Q: The target is an AIM24 family protein from Actinomycetes, possibly a single domain of it: MRFLVRADRDMTVVFEPTAEEVSLKPGETLTVEWFAEKTDGMVSLEEGDLVVSAPSGGYSRVWGSDGAEIYVGPDSGDDAR

The starting binder is an antibody Fv: VH: QVQLKESGPGLVAPSQSLSITCTVSGFSLTDYAVNWVRQPPGKGLEWLGMILILGSTFYNSALKSRLSISKDNSKSQVFLKMNSLHTDDTARYYCARQSTEGQDYWGQGTTLTVSS VL: DIQMTQSPASLSASVGETVTITCRASGNVYDNLAWYQQKQGKSPQLLVYYSDKLADGVPSRFSGSGSGTQYSLKINSLQPEDFGSYYCQHDYNLRKTFGGGTKLEIK

This is the structural model for those sequences.
């Protein structure tokens, strides 16, 4: 599953389960893709943060507006390779 | 040398609020998350919450309504606040650095007694 | 929150014996499980992370294993310095619950 997160203000996106934070400025986007067998992924608001929770046993890969991959855990970024 | 040190009031009356300060050295709060953990006398460890590098906070669901964690990166300090204290909040309170492996460095802890 | 059930609550063993402590999670933690040692009057210390990886400086007589919801800590050839309490903790998500602990007494 693949979706965008678009900021209209300064905001922080927190990725679960890895606890990685990504800051966004107004107008910036993240492309998020979930890699999982299950479909129980979740997006929630907690204390003003957007929390993106990968489906159980799965993980997230994330790209910025420029198409560069952003590290959000050991299964993402250059370290995932 | 990585160190964490908790300081708090020691003795507090029921219904009052707790404030404990964790002062860190040998690392930056801009590089590591910090956890709070407590241990009642003769009992096990209870995770209370954590503050992440950019300031996001997460709490033990059972205690969330009474807890607040904050930090001051420039002072190398993390703060735990707990409201509406009960006698069963009597415990040793620890702060611990979060690494990719787990809580790799712990403070010595500070004892809080909640008593009339 | 994922609950961690640890057993036994207490254990007595002699120096040189092998002991095993177990931890059961109420949901899959996908090997994101750590073990901590706490000697009497001291702070906890990380022993094992990611189910089976030893933290730096931990003797090889300690080993972790398990998957899914069932995890174990094994201590081979028990030494006098190994007595104390042991705790499992999951590190799967943003709420990192501990097991109830195991008090290990050398006898």
């Amino acid at each position: 599953m693949r979706f965008l997160v678009r900021a209209d203000r300064d905001m922080t996106v927190v990725f679960e389960p890895t606890a990685e934070e990504v800051s966004l400025k107004p107008g910036e986007t993240l492309t998020v893709e979930w890699f999982a067998e299950k479909t129980d992924g979740m997006v929630s608001l907690e204390e003003g943060d957007l929390v993106v929770s990968a489906p159980s046993g799965g993980y997230s890969r994330v790209w910025g507006s420029d198409g560069a991959e952003i590290y959000v855990g050991p299964d993402s970024g250059d370290d995932a390779r | 040398q990585v160190q964490l040190k908790e300081s708090g009031p020691g003795l507090v009356a029921p219904s009052q609020s707790l404030s404990i300060t964790c002062t860190v050295s040998g690392f930056s709060l801009t590089d590591y998350a910090v956890n709070w953990v407590r241990q009642p006398p003769g009992k096990g460890l209870e995770w209370l919450g954590m503050i992440l590098i950019l300031g996001s906070t997460f709490y033990n669901s059972a205690l969330k309504s009474r807890l607040s964690i904050s930090k001051d990166n420039s002072k190398s300090q993390v703060f735990l606040k707990m409201n509406s204290l009960h006698t069963d909040d009597t415990a040793r309170y620890y702060c611990a650095r979060q690494s990719t492996e787990g809580q790799d460095y712990w403070g010595q802890g500070t004892t809080l007694t909640v008593s009339s | 929150d994922i609950q961690m059930t640890q057993s036994p609550a207490s254990l007595s063993a002699s120096v040189g014996e092998t002991v095993t402590i177990t931890c059961r999670a109420s949901g899959n933690v996908y090997d994101n499980l750590a073990w901590y040692q706490q000697k009497q009057g001291k702070s906890p210390q990380l022993l094992v992370y990611y189910s089976d990886k030893l933290a730096d400086g931990v003797p090889s007589r300690f080993s972790g294993s398990g998957s899914g919801t069932q995890y174990s800590l094994k201590i081979n050839s028990l030494q006098p310095e190994d007595f104390g309490s042991y705790y499992c903790q999951h590190d799967y998500n943003l709420r990192k619950t501990f097991g109830g602990g195991t008090k290990l007494e050398i006898k």

How does it sit?

A: Every structure and outcome here is a computed prediction, unchecked by experiment. Numbering is sequential along each chain, and residues without a VH or VL label belong to the target.

In CDR-H2, VH Ile53, Leu54 and Ser56 make backbone hydrogen bonds to Glu21, while VH Phe58 covers Val14 and Val51. In CDR-L3, VL Leu94 lies against Val14, Glu16 and Ala19, and VL Arg95 forms a salt bridge with Glu46. This design is the first reference.

Q: Tell me whether VL Y92F affects binding.

A: It seems to: predicted binding weakens sharply. VL Tyr92 rests on Pro17, and the variant has no reliable placement. Only a hydroxyl is removed, and that ring contact doesn't explain so large a loss.

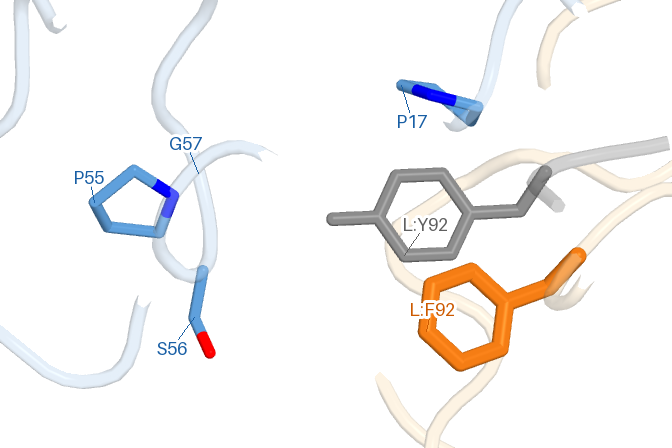
VL Y92F near Pro17, Pro55, Ser56 and Gly57, with the old side chain gray, the new one orange and target residues blue. In every panel, a dashed line is a polar contact in that particular model; the discussion ignores those that don't recur across predictions.

Q: VH L54N with VL Y92Q: good idea or bad idea?

A: Neither, really. Predicted binding holds about steady. VH Asn54 keeps the backbone bond to Glu21 and trades leucine's packing there for hydrogen bonds to Thr12 and Asp49. VL Gln92 leaves Pro17 and only grazes Glu16. The pose shifts and VH Ser56 loses its bonds to Glu21, so gains and losses may cancel. The reference stays.

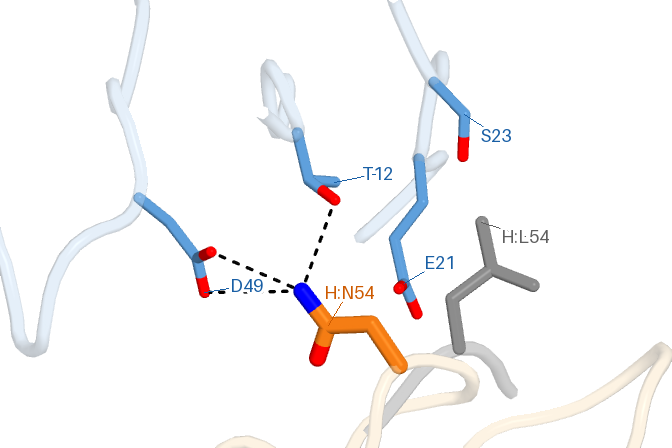
VH L54N near Thr12, Glu21, Ser23 and Asp49.

Q: Relative to the reference, is VH I53H with VL L94M tighter or looser?

A: Much looser, by prediction. Both sites anchor the reference through backbone bonds, VH Ile53 to Glu21 and VL Leu94 to Glu16. The variant's position is uncertain, and neither substitution can be blamed alone.

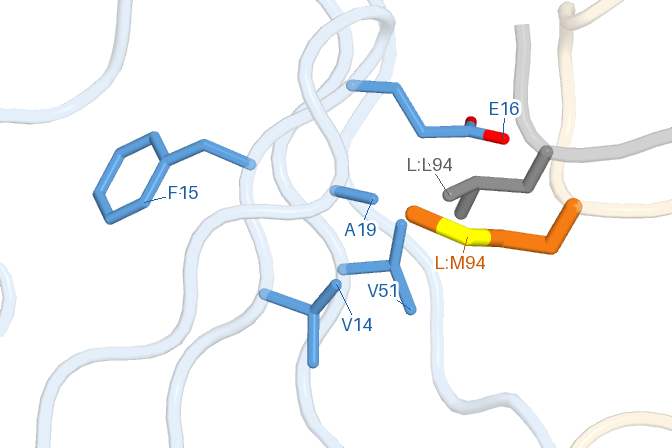
VL L94M near Val14, Glu16, Ala19 and Val51.

Q: If we make VL Y30A, do we lose affinity?

A: Yes, predicted affinity falls. VL Tyr30, in CDR-L1, leans on the loop at Ser56 and Gly57. Alanine plausibly gives up support this reference needs, though no dependable pose emerges to confirm that.

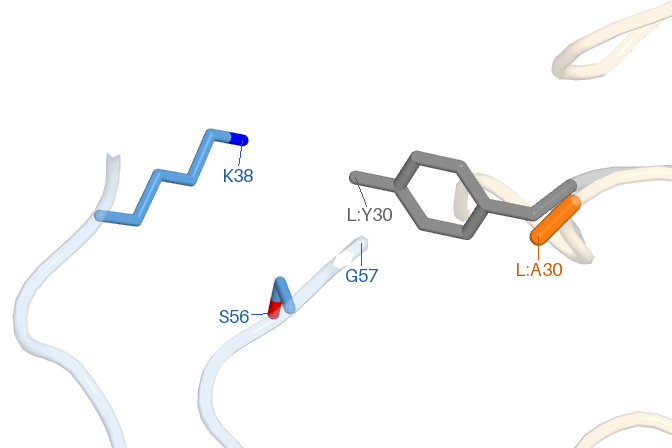
VL Y30A overlaid on the reference pose, near Lys38, Ser56 and Gly57.

Q: Does VH G55T affect binding?

A: It seems to: modelled binding weakens. VH Gly55 only brushes Glu21, and the variant is not placed with confidence. A side chain branching next to the backbone may strain CDR-H2, but the contacts don't establish a cause.

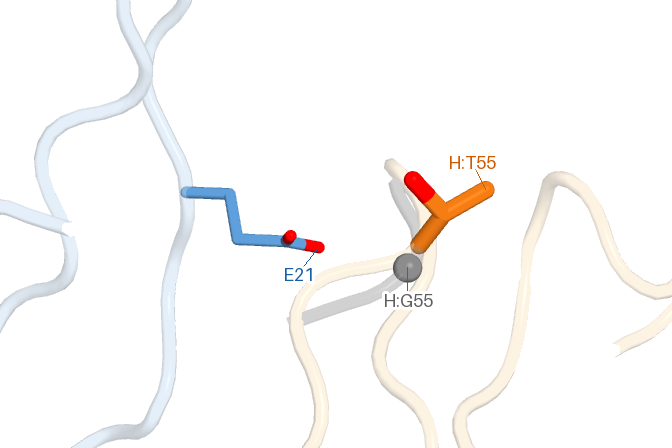
VH G55T near Glu21.

Q: VH L54K with VL Y30A and Y92F: good idea or bad?

A: Bad idea, as modelled; binding drops. The replaced residues touch Glu21, the Ser56 loop and Pro17, respectively, and no clear pose remains. Both VL substitutions score poorly alone, so this says little about the lysine.

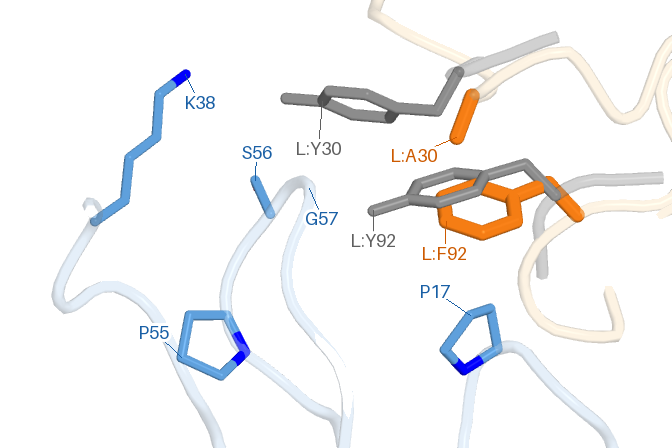
VL Y30A and Y92F overlaid on the reference pose, near Pro17, Ser56 and Gly57.

Q: Is the VH S56Q variant tighter or looser?

A: Far looser, the model predicts. The small VH Ser56 hydrogen-bonds to both Glu21 and Asp49. Glutamine is also polar but probably too long for that spot, and the variant finds no convincing placement.

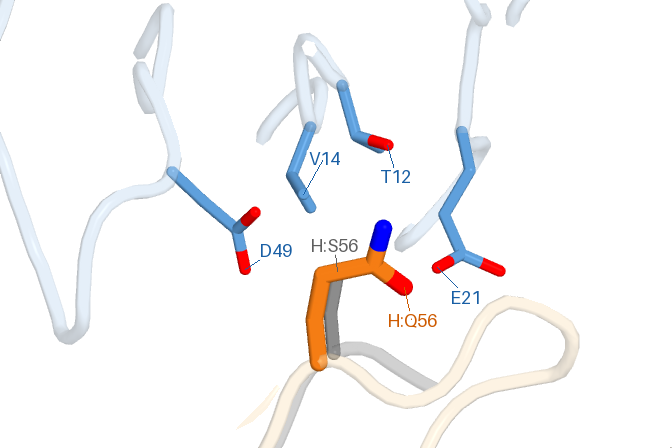
VH S56Q overlaid on the reference pose, near Thr12, Val14, Glu21 and Asp49.

Q: If we make VL D52S, N93S and L94A, do we lose affinity?

A: Yes, predicted affinity falls steeply, and the pose becomes uncertain. VL Asp52 has no lasting target contact, but VL Asn93 touches Glu16, and VL Leu94 covers Val14 and Ala19. Shrinking those two may leave a gap, though neither is isolated here.

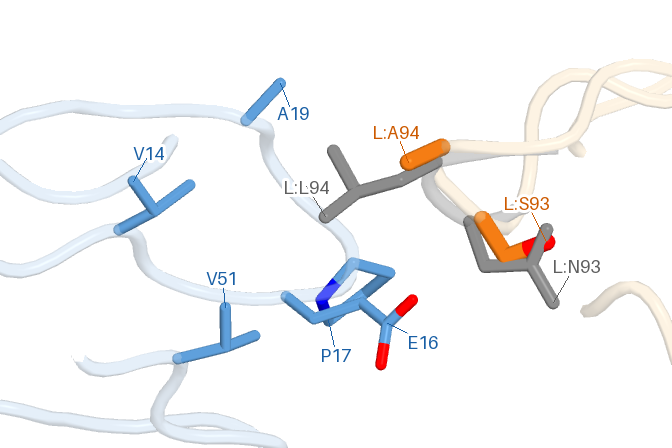
VL L94A and N93S overlaid on the reference pose, near Val14, Glu16, Pro17 and Ala19.

Q: Tell me whether VH I53K affects binding.

A: It seems to: predicted binding improves. VH Lys53 keeps isoleucine's backbone bond to Glu21 and adds a salt bridge to Glu20. Pairing a positive charge with that acid likely explains the gain. This variant becomes the reference.

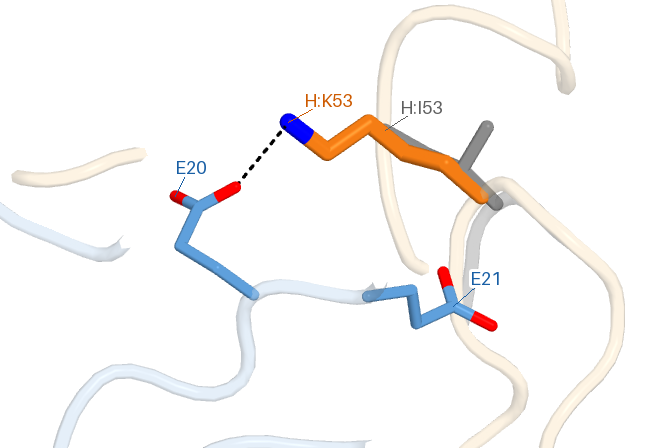
VH I53K near Glu20 and Glu21.

Q: VL L94V: good idea or bad?

A: Neither; computed binding is about level. Valine sits against Glu16 and Ala19 just as leucine does, so the shorter hydrophobic side chain appears sufficient. The reference keeps leucine.

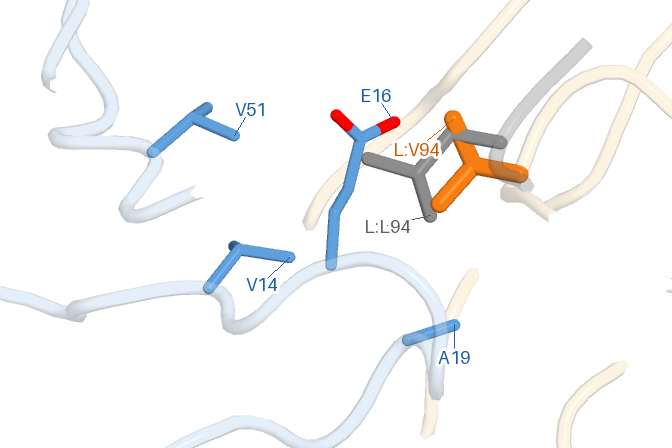
VL L94V near Val14, Glu16, Ala19 and Val51.

Q: Is the variant with VL Y30A, L94V and K96R tighter or looser?

A: Tighter, by prediction. VL Arg96 forms a salt bridge with Glu16, where lysine has no steady contact. VL Val94 leaves Ala19, meets Glu46 and Val51, and makes a backbone bond to Glu16. VL Ala30 loses Gly57 but still touches Ser56, while VL Asn28 gains a hydrogen bond to Asp40.

The arginine is a plausible driver, given the other two substitutions' separate results, but it is not tested alone. All three enter the reference.

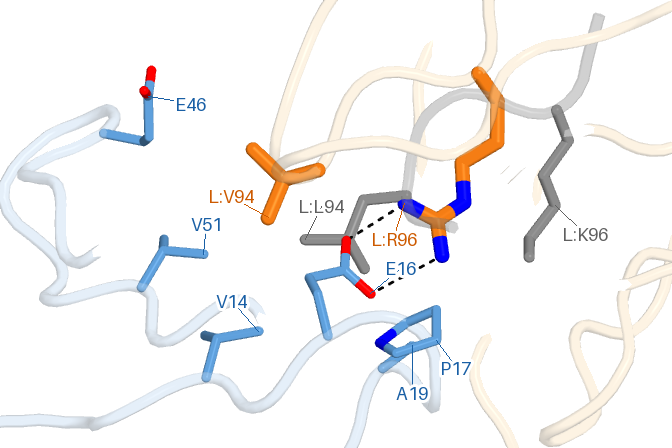
VL L94V and K96R near Val14, Glu16, Ala19, Glu46 and Val51.

Q: If we make VH T100S with VL A30S and Y92F, do we lose affinity?

A: Yes, predicted affinity falls. VH position 100, in CDR-H3, keeps its contacts with Thr18 and Pro74. VL Ser30 trades Ser56 for hydrogen bonds to Asp40. VL Phe92 stays on Met42, where the tyrosine now sits, and adds a backbone bond to Ser53. However, VH Ser56 loses its backbone bond to Glu21, and VL Asn32 leaves Pro17. Those losses may outweigh the new bonds.

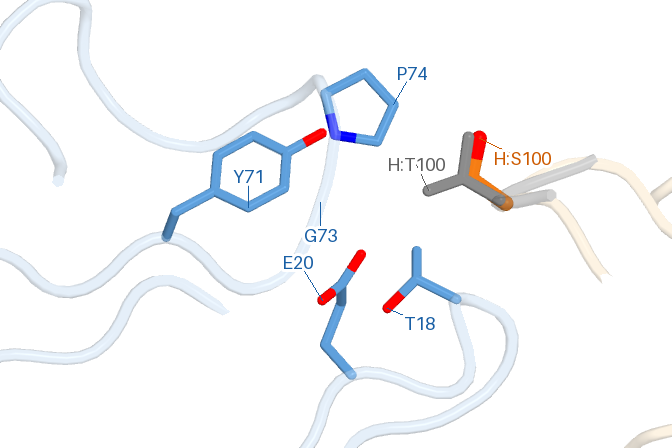
VH T100S near Thr18, Glu20 and Pro74.

Q: Does VH G55M affect binding?

A: It doesn't appear to in the model. Like glycine, methionine hardly reaches Glu21. The site can evidently take a side chain, so threonine's earlier cost may reflect its branching or the different reference. The substitution is not kept.

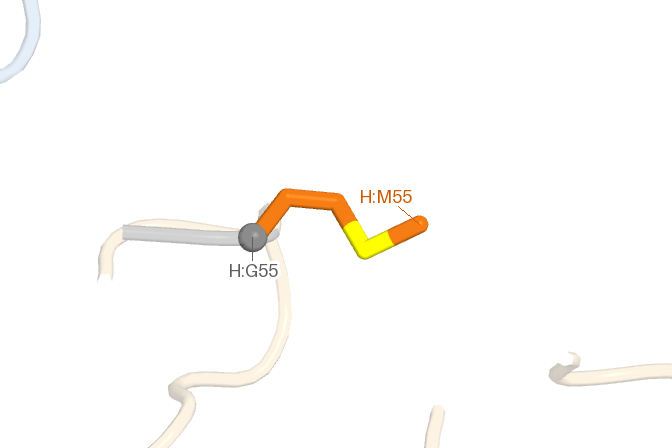
VH G55M, with no target residue close enough to be drawn.

Q: VH F58Y with VL D91L: good idea or bad?

A: Good idea; predicted affinity rises. VH Tyr58 stays against Val14 and Glu47, loses Glu46, and turns a packing contact with Asp49 into a hydrogen bond. VL position 91 only skims Glu16 either way, but leucine removes a negative charge near that acid, and VL Asn93 gains a backbone bond to it. Either substitution could be responsible, and both join the reference.

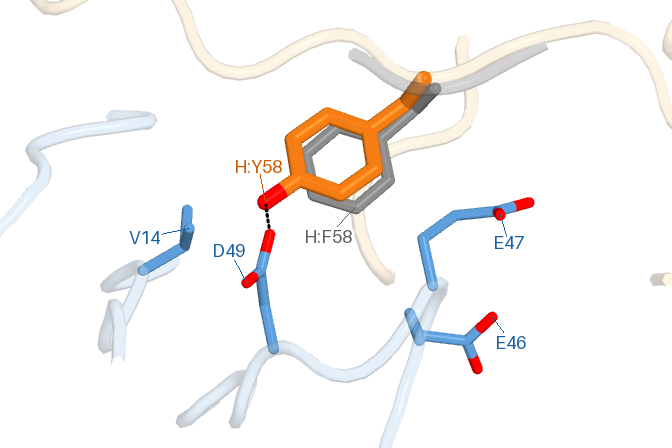
VH F58Y near Val14, Glu46, Glu47 and Asp49.

Q: Is the VL N93T variant tighter or looser?

A: Much looser, as computed. VL Asn93 hydrogen-bonds to Ser44 and Glu46, rests on Met42, and holds Glu16 through a backbone bond. Threonine loses these bonds and scarcely meets Glu16 or Met42, probably because its short, branched side chain cannot stand in for the amide. The reference keeps asparagine.

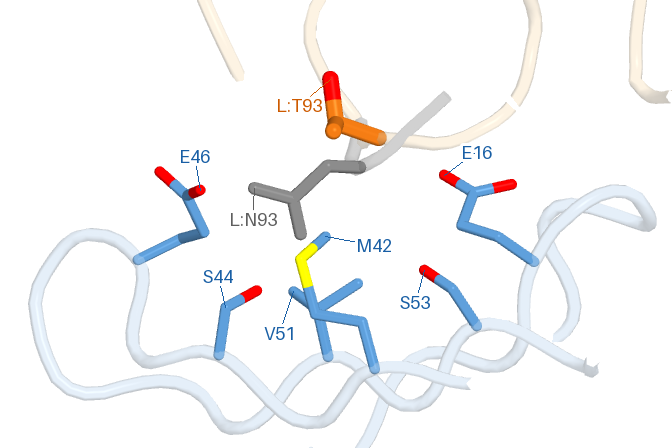
VL N93T near Glu16, Met42, Ser44 and Glu46.

Q: Which design is best overall?

A: The one carrying VH I53K and F58Y with VL Y30A, D91L, L94V and K96R. It has a confidently modelled interface and is predicted to bind far better than the start.

Its sequence is: VH: QVQLKESGPGLVAPSQSLSITCTVSGFSLTDYAVNWVRQPPGKGLEWLGMILKLGSTYYNSALKSRLSISKDNSKSQVFLKMNSLHTDDTARYYCARQSTEGQDYWGQGTTLTVSS VL: DIQMTQSPASLSASVGETVTITCRASGNVADNLAWYQQKQGKSPQLLVYYSDKLADGVPSRFSGSGSGTQYSLKINSLQPEDFGSYYCQHLYNVRRTFGGGTKLEIK

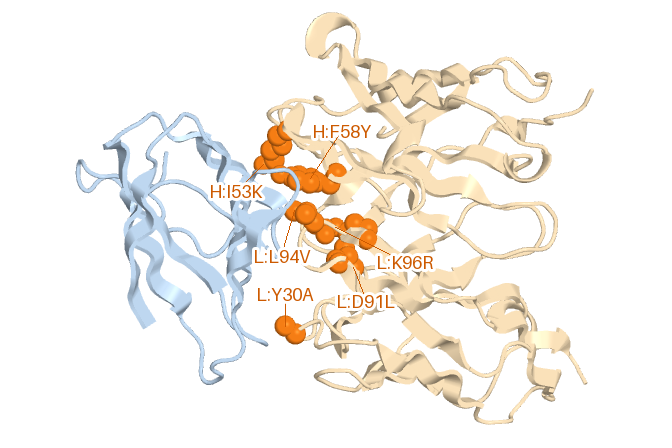
The final complex, with the target pale blue, the binder pale orange and side chains that differ from the start as orange spheres.

Q: What does this target want from a binder?

A: The predictions favor positive charges placed against its acidic face: VH Lys53 at Glu20, VL Arg96 at Glu16, VL Arg95 at Glu46 and the framework's VH Lys64 at Glu47. They also favor keeping the backbone bonds from CDR-H2 to Glu21 and from CDR-L3 to Glu16.

Around those anchors, the preferred side chains are a small serine at VH 56, an asparagine at VL 93, and leucine or valine at VL 94. Tyrosine suits VH 58, where it can both cover Val14 and bond to Asp49.

The models argue against glutamine at VH 56, threonine at VH 55 or VL 93, and phenylalanine at VL 92. Trimming VL Tyr30 is predicted to cost affinity alone yet is tolerated in a later combination, so a substitution needs judging in the design that carries it.